# Fitting an antibody to the strands of a DUF1344 domain

How does a protein grip a surface where charges of both signs lie among small polar groups and a few greasy side chains? Covering a charge costs it water, so a binder must offer a partner in return while also fitting the shape. That is the problem posed by this site, made mostly of strands, on a DUF1344 domain-containing protein from Verrucomicrobiae.

Target sequence: MKKTITILSALALSAGLSYAGCGKVDTTSGKITSYDAEKKIIVVEAEGGAKTTLTITPTSKYAGKDGKDVKIEDLQGKTVKVDSEHKKVTSVKEA

Starting antibody Fv: VH: EVKLVESGGDLVKPGGSLKLSCAASGFTISSYGMSWVRQTPDKRLEWVATINLGDGSTYYPDSVKGRFTISRDNAKNTLYLQIDSLKSEDTAIYFCARDSVGLGMDYWGQGTSVTVSS VL: DIVMTQSPATLSVTPGDRVSLSCRASQTVSDFLHWYQQKSHESPRLLIKFASDLESGIPSRFSGSGSGSDFTLSINSVEPEDVGVYYCQNDYKYPYTFGGGTKLEIK

This is the structural model for those sequences.
């Protein structure tokens, strides 16, 4: 799927298996600089300082460097790779 | 109660140095981004330094880069700003602020005054 | 650098007036725009974060709107305690920059 944002994973087909129609999976890389628990948003700062907001959901998954599940609070200040669909986080993995 | 108290402002000559301190209470300084913002005599605000949480990456505008150094001492729960090679345009009130980078600076200290004059 | 331009420089109003303060960015800041109030002899206080989110403890007469490069702070019924200077701040990318401020006065 080359008309979409670059997928971090080498598996370009993984996003299509989850959806009945065309879905767009975005990968955002950077440091989590802030987390607003009330609004359910994280701010990810790219190299160079430009920022993106992403919304976390009850189904979002979070992993540390070792691949074990962690809480989003444990990833604050960490460099991560975030997969999202329509700005909603599917997974966050510490880089 | 979150509280930030700056100190160390003084009257200095051009080319001089100062180290400003910001004592934090009511929260753990290493759990937040922290910033210094100065207010010049014309009441303009200028961001001058940020230290992010986590790895402590630091950021500065070009106007102070290479002269200003933000740091923190987590054991003392204190933020610092080392300001070297001072110029007359560095005259300002210097505020420290707790900074949810991307989401604003929600607590500010009272400020400490730096005057750079011959 | 992203230049933040605020207008008007001074706004003189009567209590109860609805007012709007403008902040324009020289390039997009997405929603990474915050508003601060500074009363005489005080430190700045965060009013509105992330373009439109009212900070806890701030009266509901304050609101923020806009996205991208054109932002507005509104006060739907000005009170005498609202006298002060209002600053917008770019927090999108480095350097983080403030507008020149709008001074709100009661006439």

All structures and binding effects here are computed, and none has been measured. Binder residues carry H: for the heavy chain or L: for the light chain, while target residues have no prefix. Numbering runs sequentially along each chain. Each trial is compared with the baseline, the best design up to that point.

## The light-chain loops and their heavy-chain neighbours

Trial 1. Is this binder improved by L:D31H?

Result: It appears not; predicted binding worsens. L:D31, in CDR-L1, has no steady target contact, and the histidine variant cannot be placed reliably on the target. The contacts do not explain the loss.

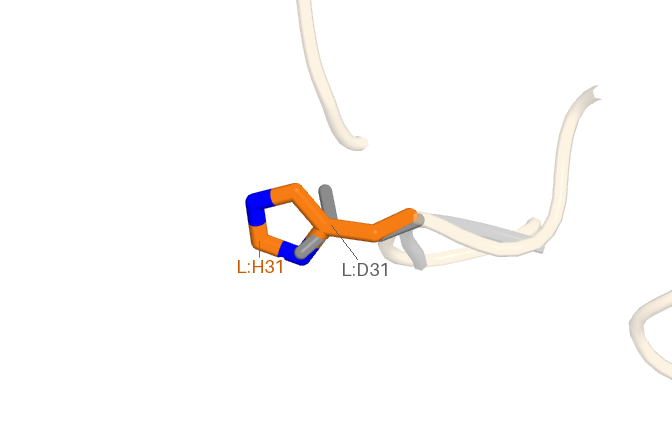
L:D31H overlaid on the baseline pose, with the old side chain gray and the new one orange; target residues, blue in these close-ups, are too distant to appear. Each close-up shows one of several predicted models, with close polar atoms joined by dashes; a bond that most other predictions lack is treated as absent in the text.

Trial 2. Would a variant with H:L53F, H:G54D, H:L103V and L:Y96I bind better or worse than the baseline?

Result: Far worse, by prediction. In the baseline, H:L53 rests against Q76 and G77, H:G54 grazes G77, H:L103 covers S34 and V43, and L:Y96 hydrogen-bonds to E45 and K51. The variant has no dependable pose. Valine shortens the reach toward V43 and isoleucine cannot make tyrosine's hydrogen bonds, but no single culprit can be identified.

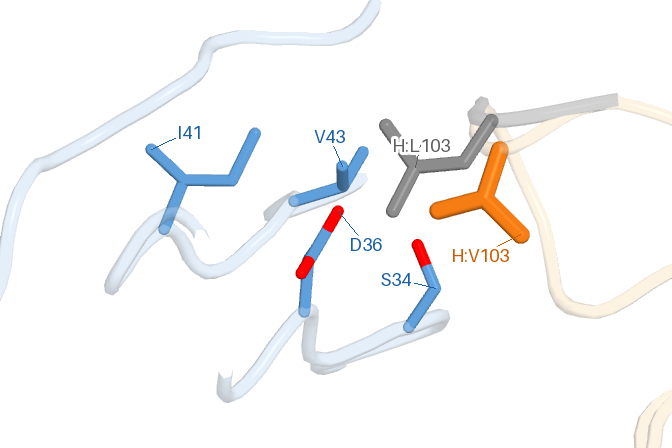
H:L103V overlaid on the baseline pose, near S34, D36, I41 and V43.

Trial 3. What is the expected affinity change for L:D91V?

Result: A large decrease. L:D91, in CDR-L3, makes a hydrogen bond with K51 that involves backbone, and with valine no clear binding mode emerges. A greasy, branched side chain probably suits the lysine's surroundings less well than an acid does, or it may distort the loop.

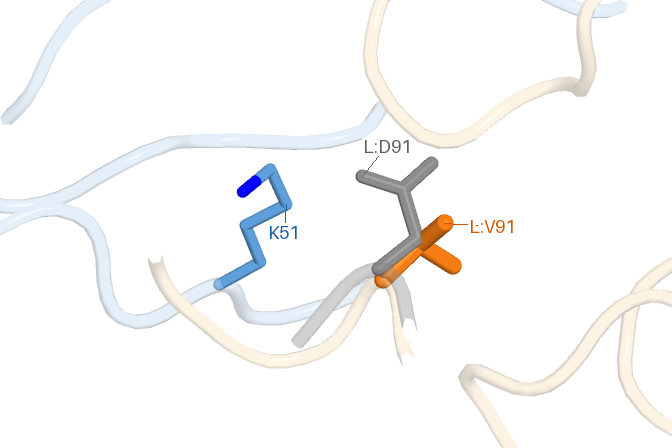
L:D91V overlaid on the baseline pose, beside K51.

Trial 4. Is L:Y94R affinity-enhancing, affinity-reducing or affinity-neutral?

Result: Strongly affinity-enhancing in the model. The CDR-L3 tyrosine hydrogen-bonds to E45 and lies against E45 and G49. Arginine instead forms a salt bridge with E45. It also comes near the positive K51, but pairing with the glutamate apparently outweighs that repulsion. This variant becomes the baseline.

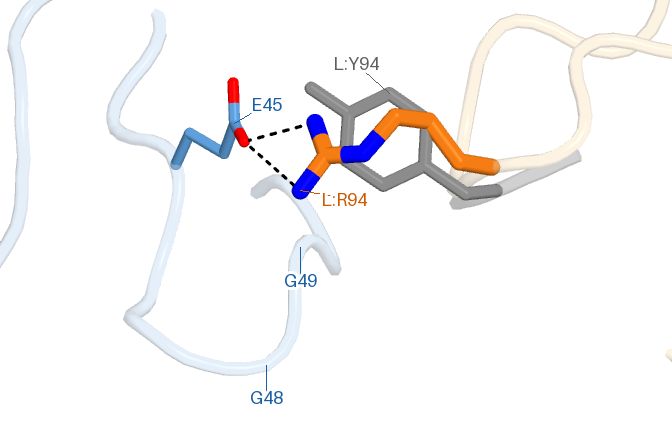
L:Y94R with E45, G48 and G49.

Trial 5. Where does L:F50L belong: stronger binder, weaker binder or no change?

Result: A stronger binder, as predicted. Both side chains sit against T53 from CDR-L2, and the nearby salt bridge between L:D53 and K39 is lost. The smaller leucine may fit the threonine more comfortably, though the contacts alone do not account for the gain. L:F50L is carried forward.

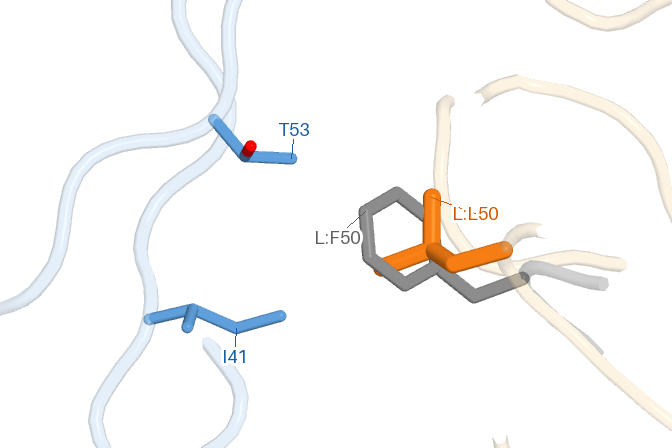
L:F50L with I41 and T53.

Trial 6. Would you keep or drop a variant with H:N52L, L:D31H, L:F32I and L:Y96L?

Result: Keep it; predicted binding improves. L:H31 now touches and hydrogen-bonds to T53. L:I32 retains the phenylalanine's contacts with K51 and T53 but gives up V43 and T52. Position H:52 is marginal before and after.

Around K51, L:L96 loses the tyrosine's hydrogen bond and L:Y92 loses one of its own, while L:D91 gains a salt bridge. Trimming two aromatic rings may let the acid and lysine pair up, but the credit belongs to the set. All four enter the baseline, including the histidine that was unfavorable alone in trial 1.

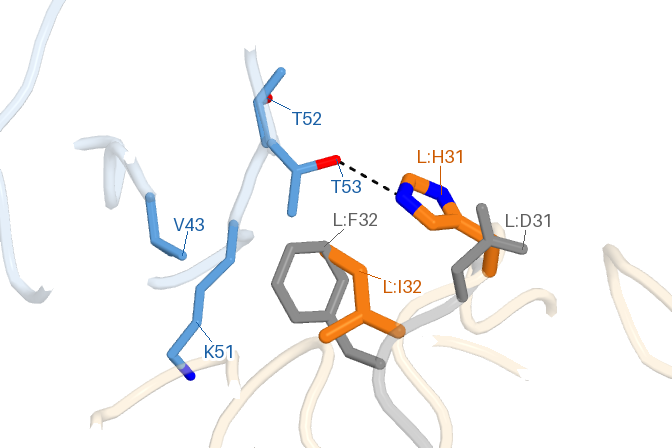
L:F32I and L:D31H with V43, K51, T52 and T53.

## The central strands and the CDR-H2 edge

Trial 7. Is the binder improved by H:D55Y, H:L103W, L:I32V and L:L96I together?

Result: It appears not; predicted binding falls sharply, and the pose becomes uncertain. H:D55Y removes the acid paired with K31, and H:L103W puts a large ring where leucine meets V43. L:I32V shortens a side chain lying on K51 and T53, while L:L96I alters one that scarcely reaches K51. Crowding by tryptophan is plausible but is not tested alone.

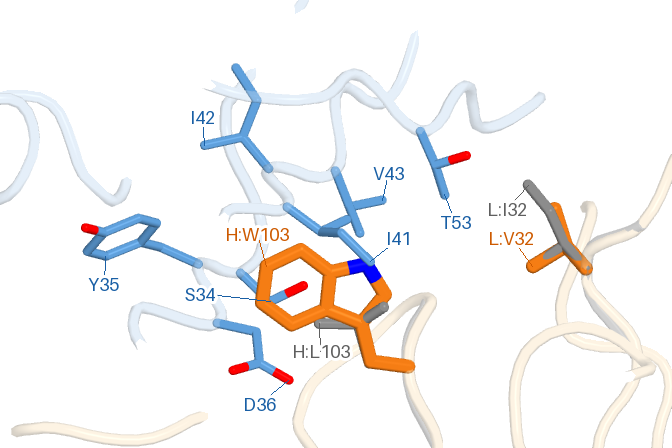
H:L103W and L:I32V overlaid on the baseline pose, near S34, I41, V43 and T53.

Trial 8. Would H:L53G, H:S100T, L:D91A and L:Y92V together bind better or worse than the baseline?

Result: Much worse in the prediction, with no trustworthy pose. H:L53G removes the side chain touching Q76, and H:S100T changes one that only brushes S34. L:D91A deletes the acid paired with K51. L:Y92V replaces a residue that rests on A50 and bonds backbone to backbone with K51. Losing the acid fits the lesson of trial 3, although the others may contribute.

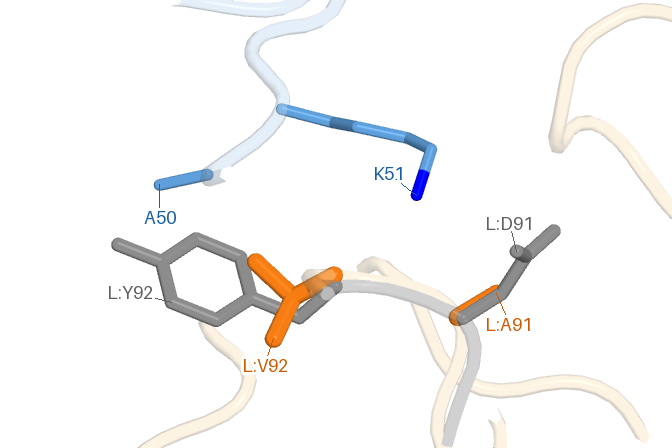
L:Y92V and L:D91A overlaid on the baseline pose, beside A50 and K51.

Trial 9. What affinity change is expected from H:G54R?

Result: None to speak of. Glycine just grazes G77, whereas arginine hydrogen-bonds to the backbone of D74 and Q76 and lies along G77 and K78. H:L53 also gains contact with T33. Repulsion from K78 and the cost of fixing a flexible side chain may cancel these gains. The baseline keeps glycine.

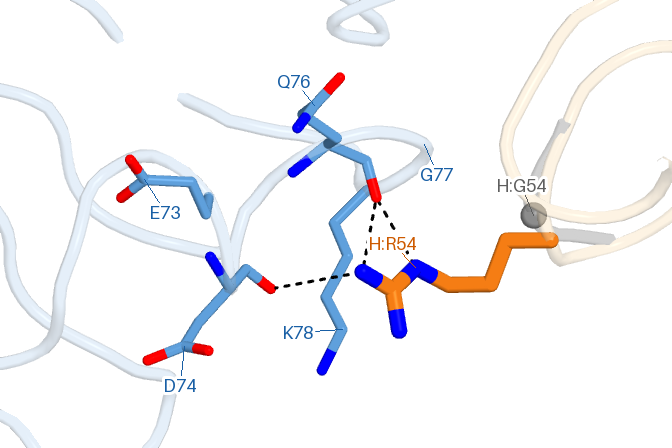
H:G54R with D74, Q76, G77 and K78.

## The charged groups around the site

Trial 10. Is the combination of H:S57P, L:L50M, L:D53E and L:R94S affinity-enhancing, affinity-reducing or affinity-neutral?

Result: Strongly affinity-reducing, as modelled. L:S94 only skims G49, so the salt bridge to E45 is gone. H:P57 touches K31 without serine's hydrogen bond, and H:D55 loses its bridge to that lysine. L:M50 still meets T53.

In return, the longer L:E53 pairs with K39, H:Y59 hydrogen-bonds to E45, and H:L52 reaches T33. These evidently fall short, and trial 4 makes the missing arginine a likely contributor.

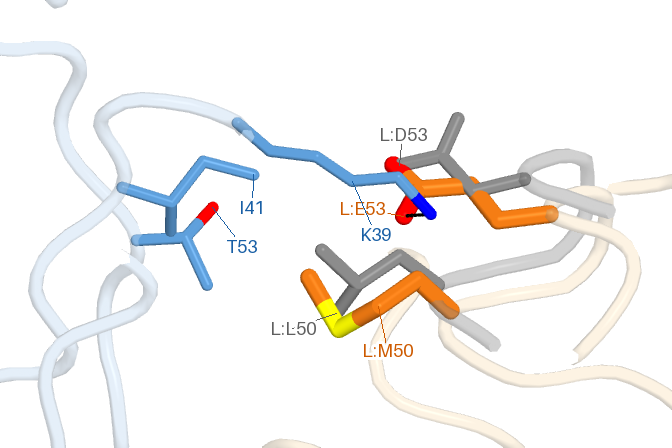
L:L50M and L:D53E with K39, I41 and T53.

Trial 11. Does H:D55N make a stronger binder, a weaker one, or neither?

Result: Neither; predicted binding is about the same. Aspartate forms a salt bridge with K31, while asparagine holds no steady contact. This pair may gain little over leaving both charges in water, so salt bridges are not all equally valuable. H:D55 stays.

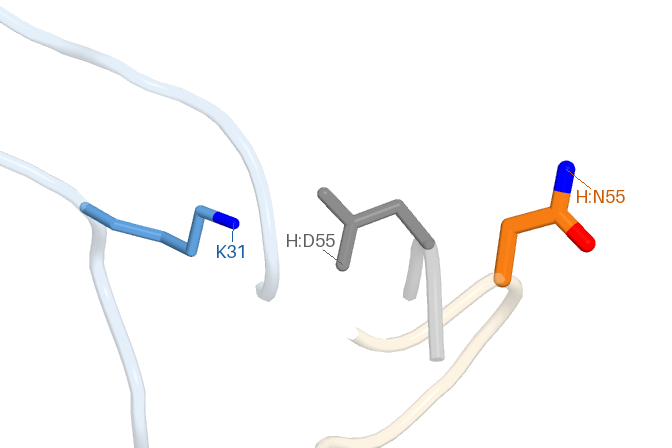
H:D55N with K31.

Trial 12. Would you keep or drop a variant with H:L52I, H:S57D, L:I32Y and L:D53Y?

Result: Drop it; predicted binding suffers badly. Yet there are new contacts. H:I52 settles against K31, H:D57 turns a hydrogen bond to K31 into a salt bridge, and L:Y53 meets K39. L:Y32 hydrogen-bonds to T53 and to the backbone of K51 and T53. H:L103 reaches I41, and L:Y92 regains a bond to K51.

However, L:H31 and L:L50 both lose their hold on T53. The bulky L:Y32 may displace them, though the cause is not isolated.

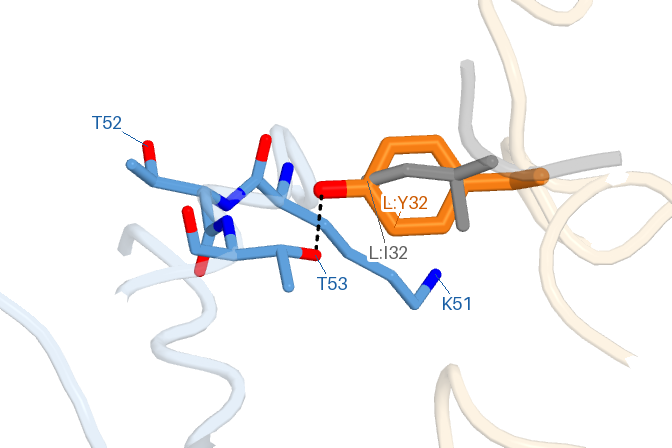
L:I32Y with K51, T52 and T53.

## CDR-H3 and the light-chain contacts beside it

Trial 13. Is the binder improved by H:D55N, H:S100G, H:V101F and L:Y92P together?

Result: It appears not; predicted binding drops steeply, and no convincing pose is found. H:D55N is neutral alone, and H:S100 has little contact to lose. H:V101, however, makes backbone hydrogen bonds with T33 and S34 and nestles against T33 and K51, where phenylalanine may not fit. Proline at L:92 lacks an amide hydrogen and restricts the backbone, which could disrupt the pairing with K51. Either might be responsible.

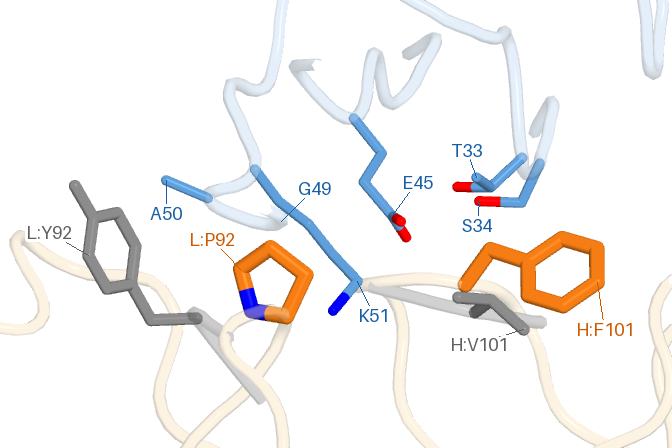
H:V101F and L:Y92P overlaid on the baseline pose, near T33, S34, A50 and K51.

Trial 14. Would H:G102Q bind better or worse than the baseline?

Result: Far worse, according to the model. This glycine only lightly touches V43 and K51, yet the glutamine variant cannot be docked with confidence. There may be no room for a side chain, or CDR-H3 may need a backbone shape that glycine adopts most easily.

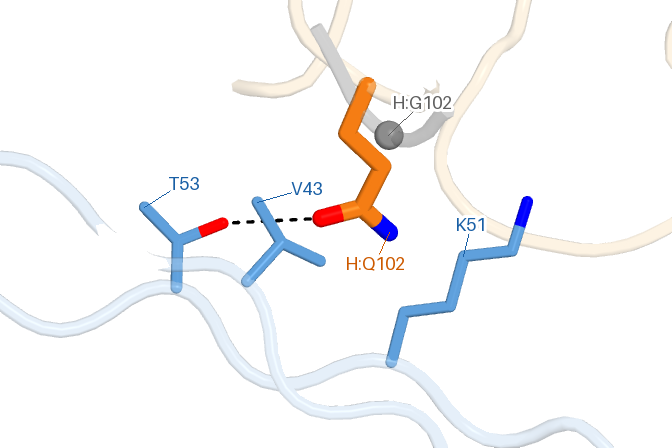
H:G102Q with V43, K51 and T53.

Trial 15. What is the expected affinity change on reverting with L:H31D?

Result: Essentially none. Aspartate gives up histidine's hydrogen bond and close fit with T53, keeping only a faint touch. This suggests that the gain in trial 6 rests mainly on the other three substitutions. The baseline retains histidine.

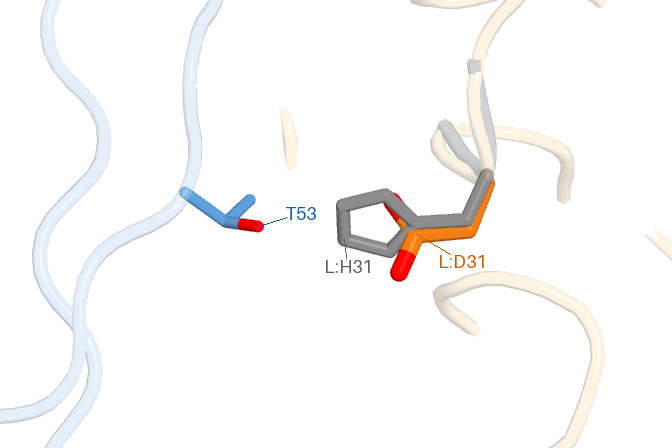
L:H31D with T53.

Trial 16. Is H:S100Q affinity-enhancing, affinity-reducing or affinity-neutral?

Result: Affinity-neutral, by prediction. Serine brushes S34, and the longer glutamine merely brushes S34 and Y35. With no firm interaction gained or lost, H:S100 stays.

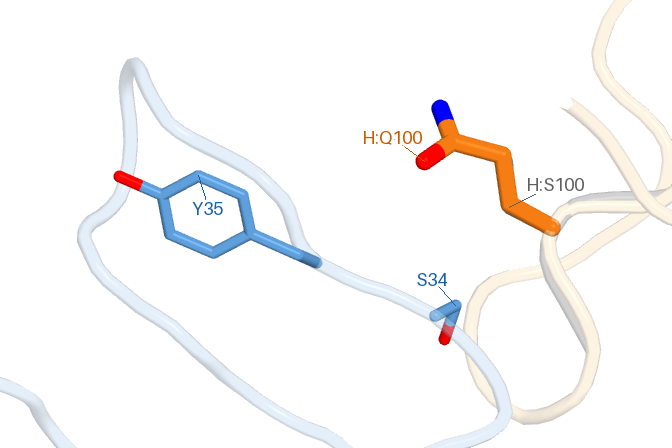
H:S100Q with S34 and Y35.

## What this target wants from a binder

The best design is the one from trial 6, carrying H:N52L, L:D31H, L:F32I, L:F50L, L:Y94R and L:Y96L. It has a confidently modelled interface and is predicted to bind far better than the start.

Final sequence: VH: EVKLVESGGDLVKPGGSLKLSCAASGFTISSYGMSWVRQTPDKRLEWVATILLGDGSTYYPDSVKGRFTISRDNAKNTLYLQIDSLKSEDTAIYFCARDSVGLGMDYWGQGTSVTVSS VL: DIVMTQSPATLSVTPGDRVSLSCRASQTVSHILHWYQQKSHESPRLLIKLASDLESGIPSRFSGSGSGSDFTLSINSVEPEDVGVYYCQNDYKRPLTFGGGTKLEIK

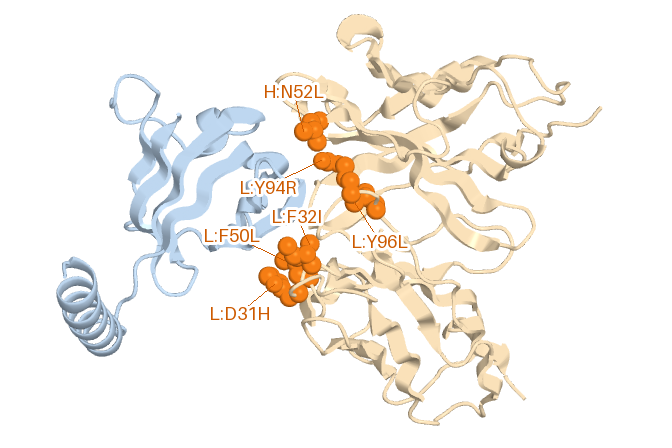
The whole final complex, with the target pale blue, the binder pale orange and side chains that differ from the start as orange spheres.

The predictions favor complementary charges at the center: arginine at L:94 for E45 and aspartate at L:91 for K51. Around T53 they favor moderate aliphatic side chains, leucine at L:50 and, with less direct evidence, isoleucine at L:32. H:V101 and L:Y92 supply backbone hydrogen bonds, H:L103 covers V43, and H:102 is best left as glycine. H:L53 on Q76, H:S57 on K31 and L:K49 paired with D36 complete the interface, though none is tested alone.

The substitutions tried singly at H:54, H:55 and H:100 make little predicted difference, and neither does reverting L:31. The predictions argue against a nonpolar residue at L:91 or glutamine at H:102. More tentatively, they discourage large rings at H:101, H:103 or L:32 and proline at L:92. Extra contacts at the rim do not appear to repay a disturbed fit around E45, K51 and T53.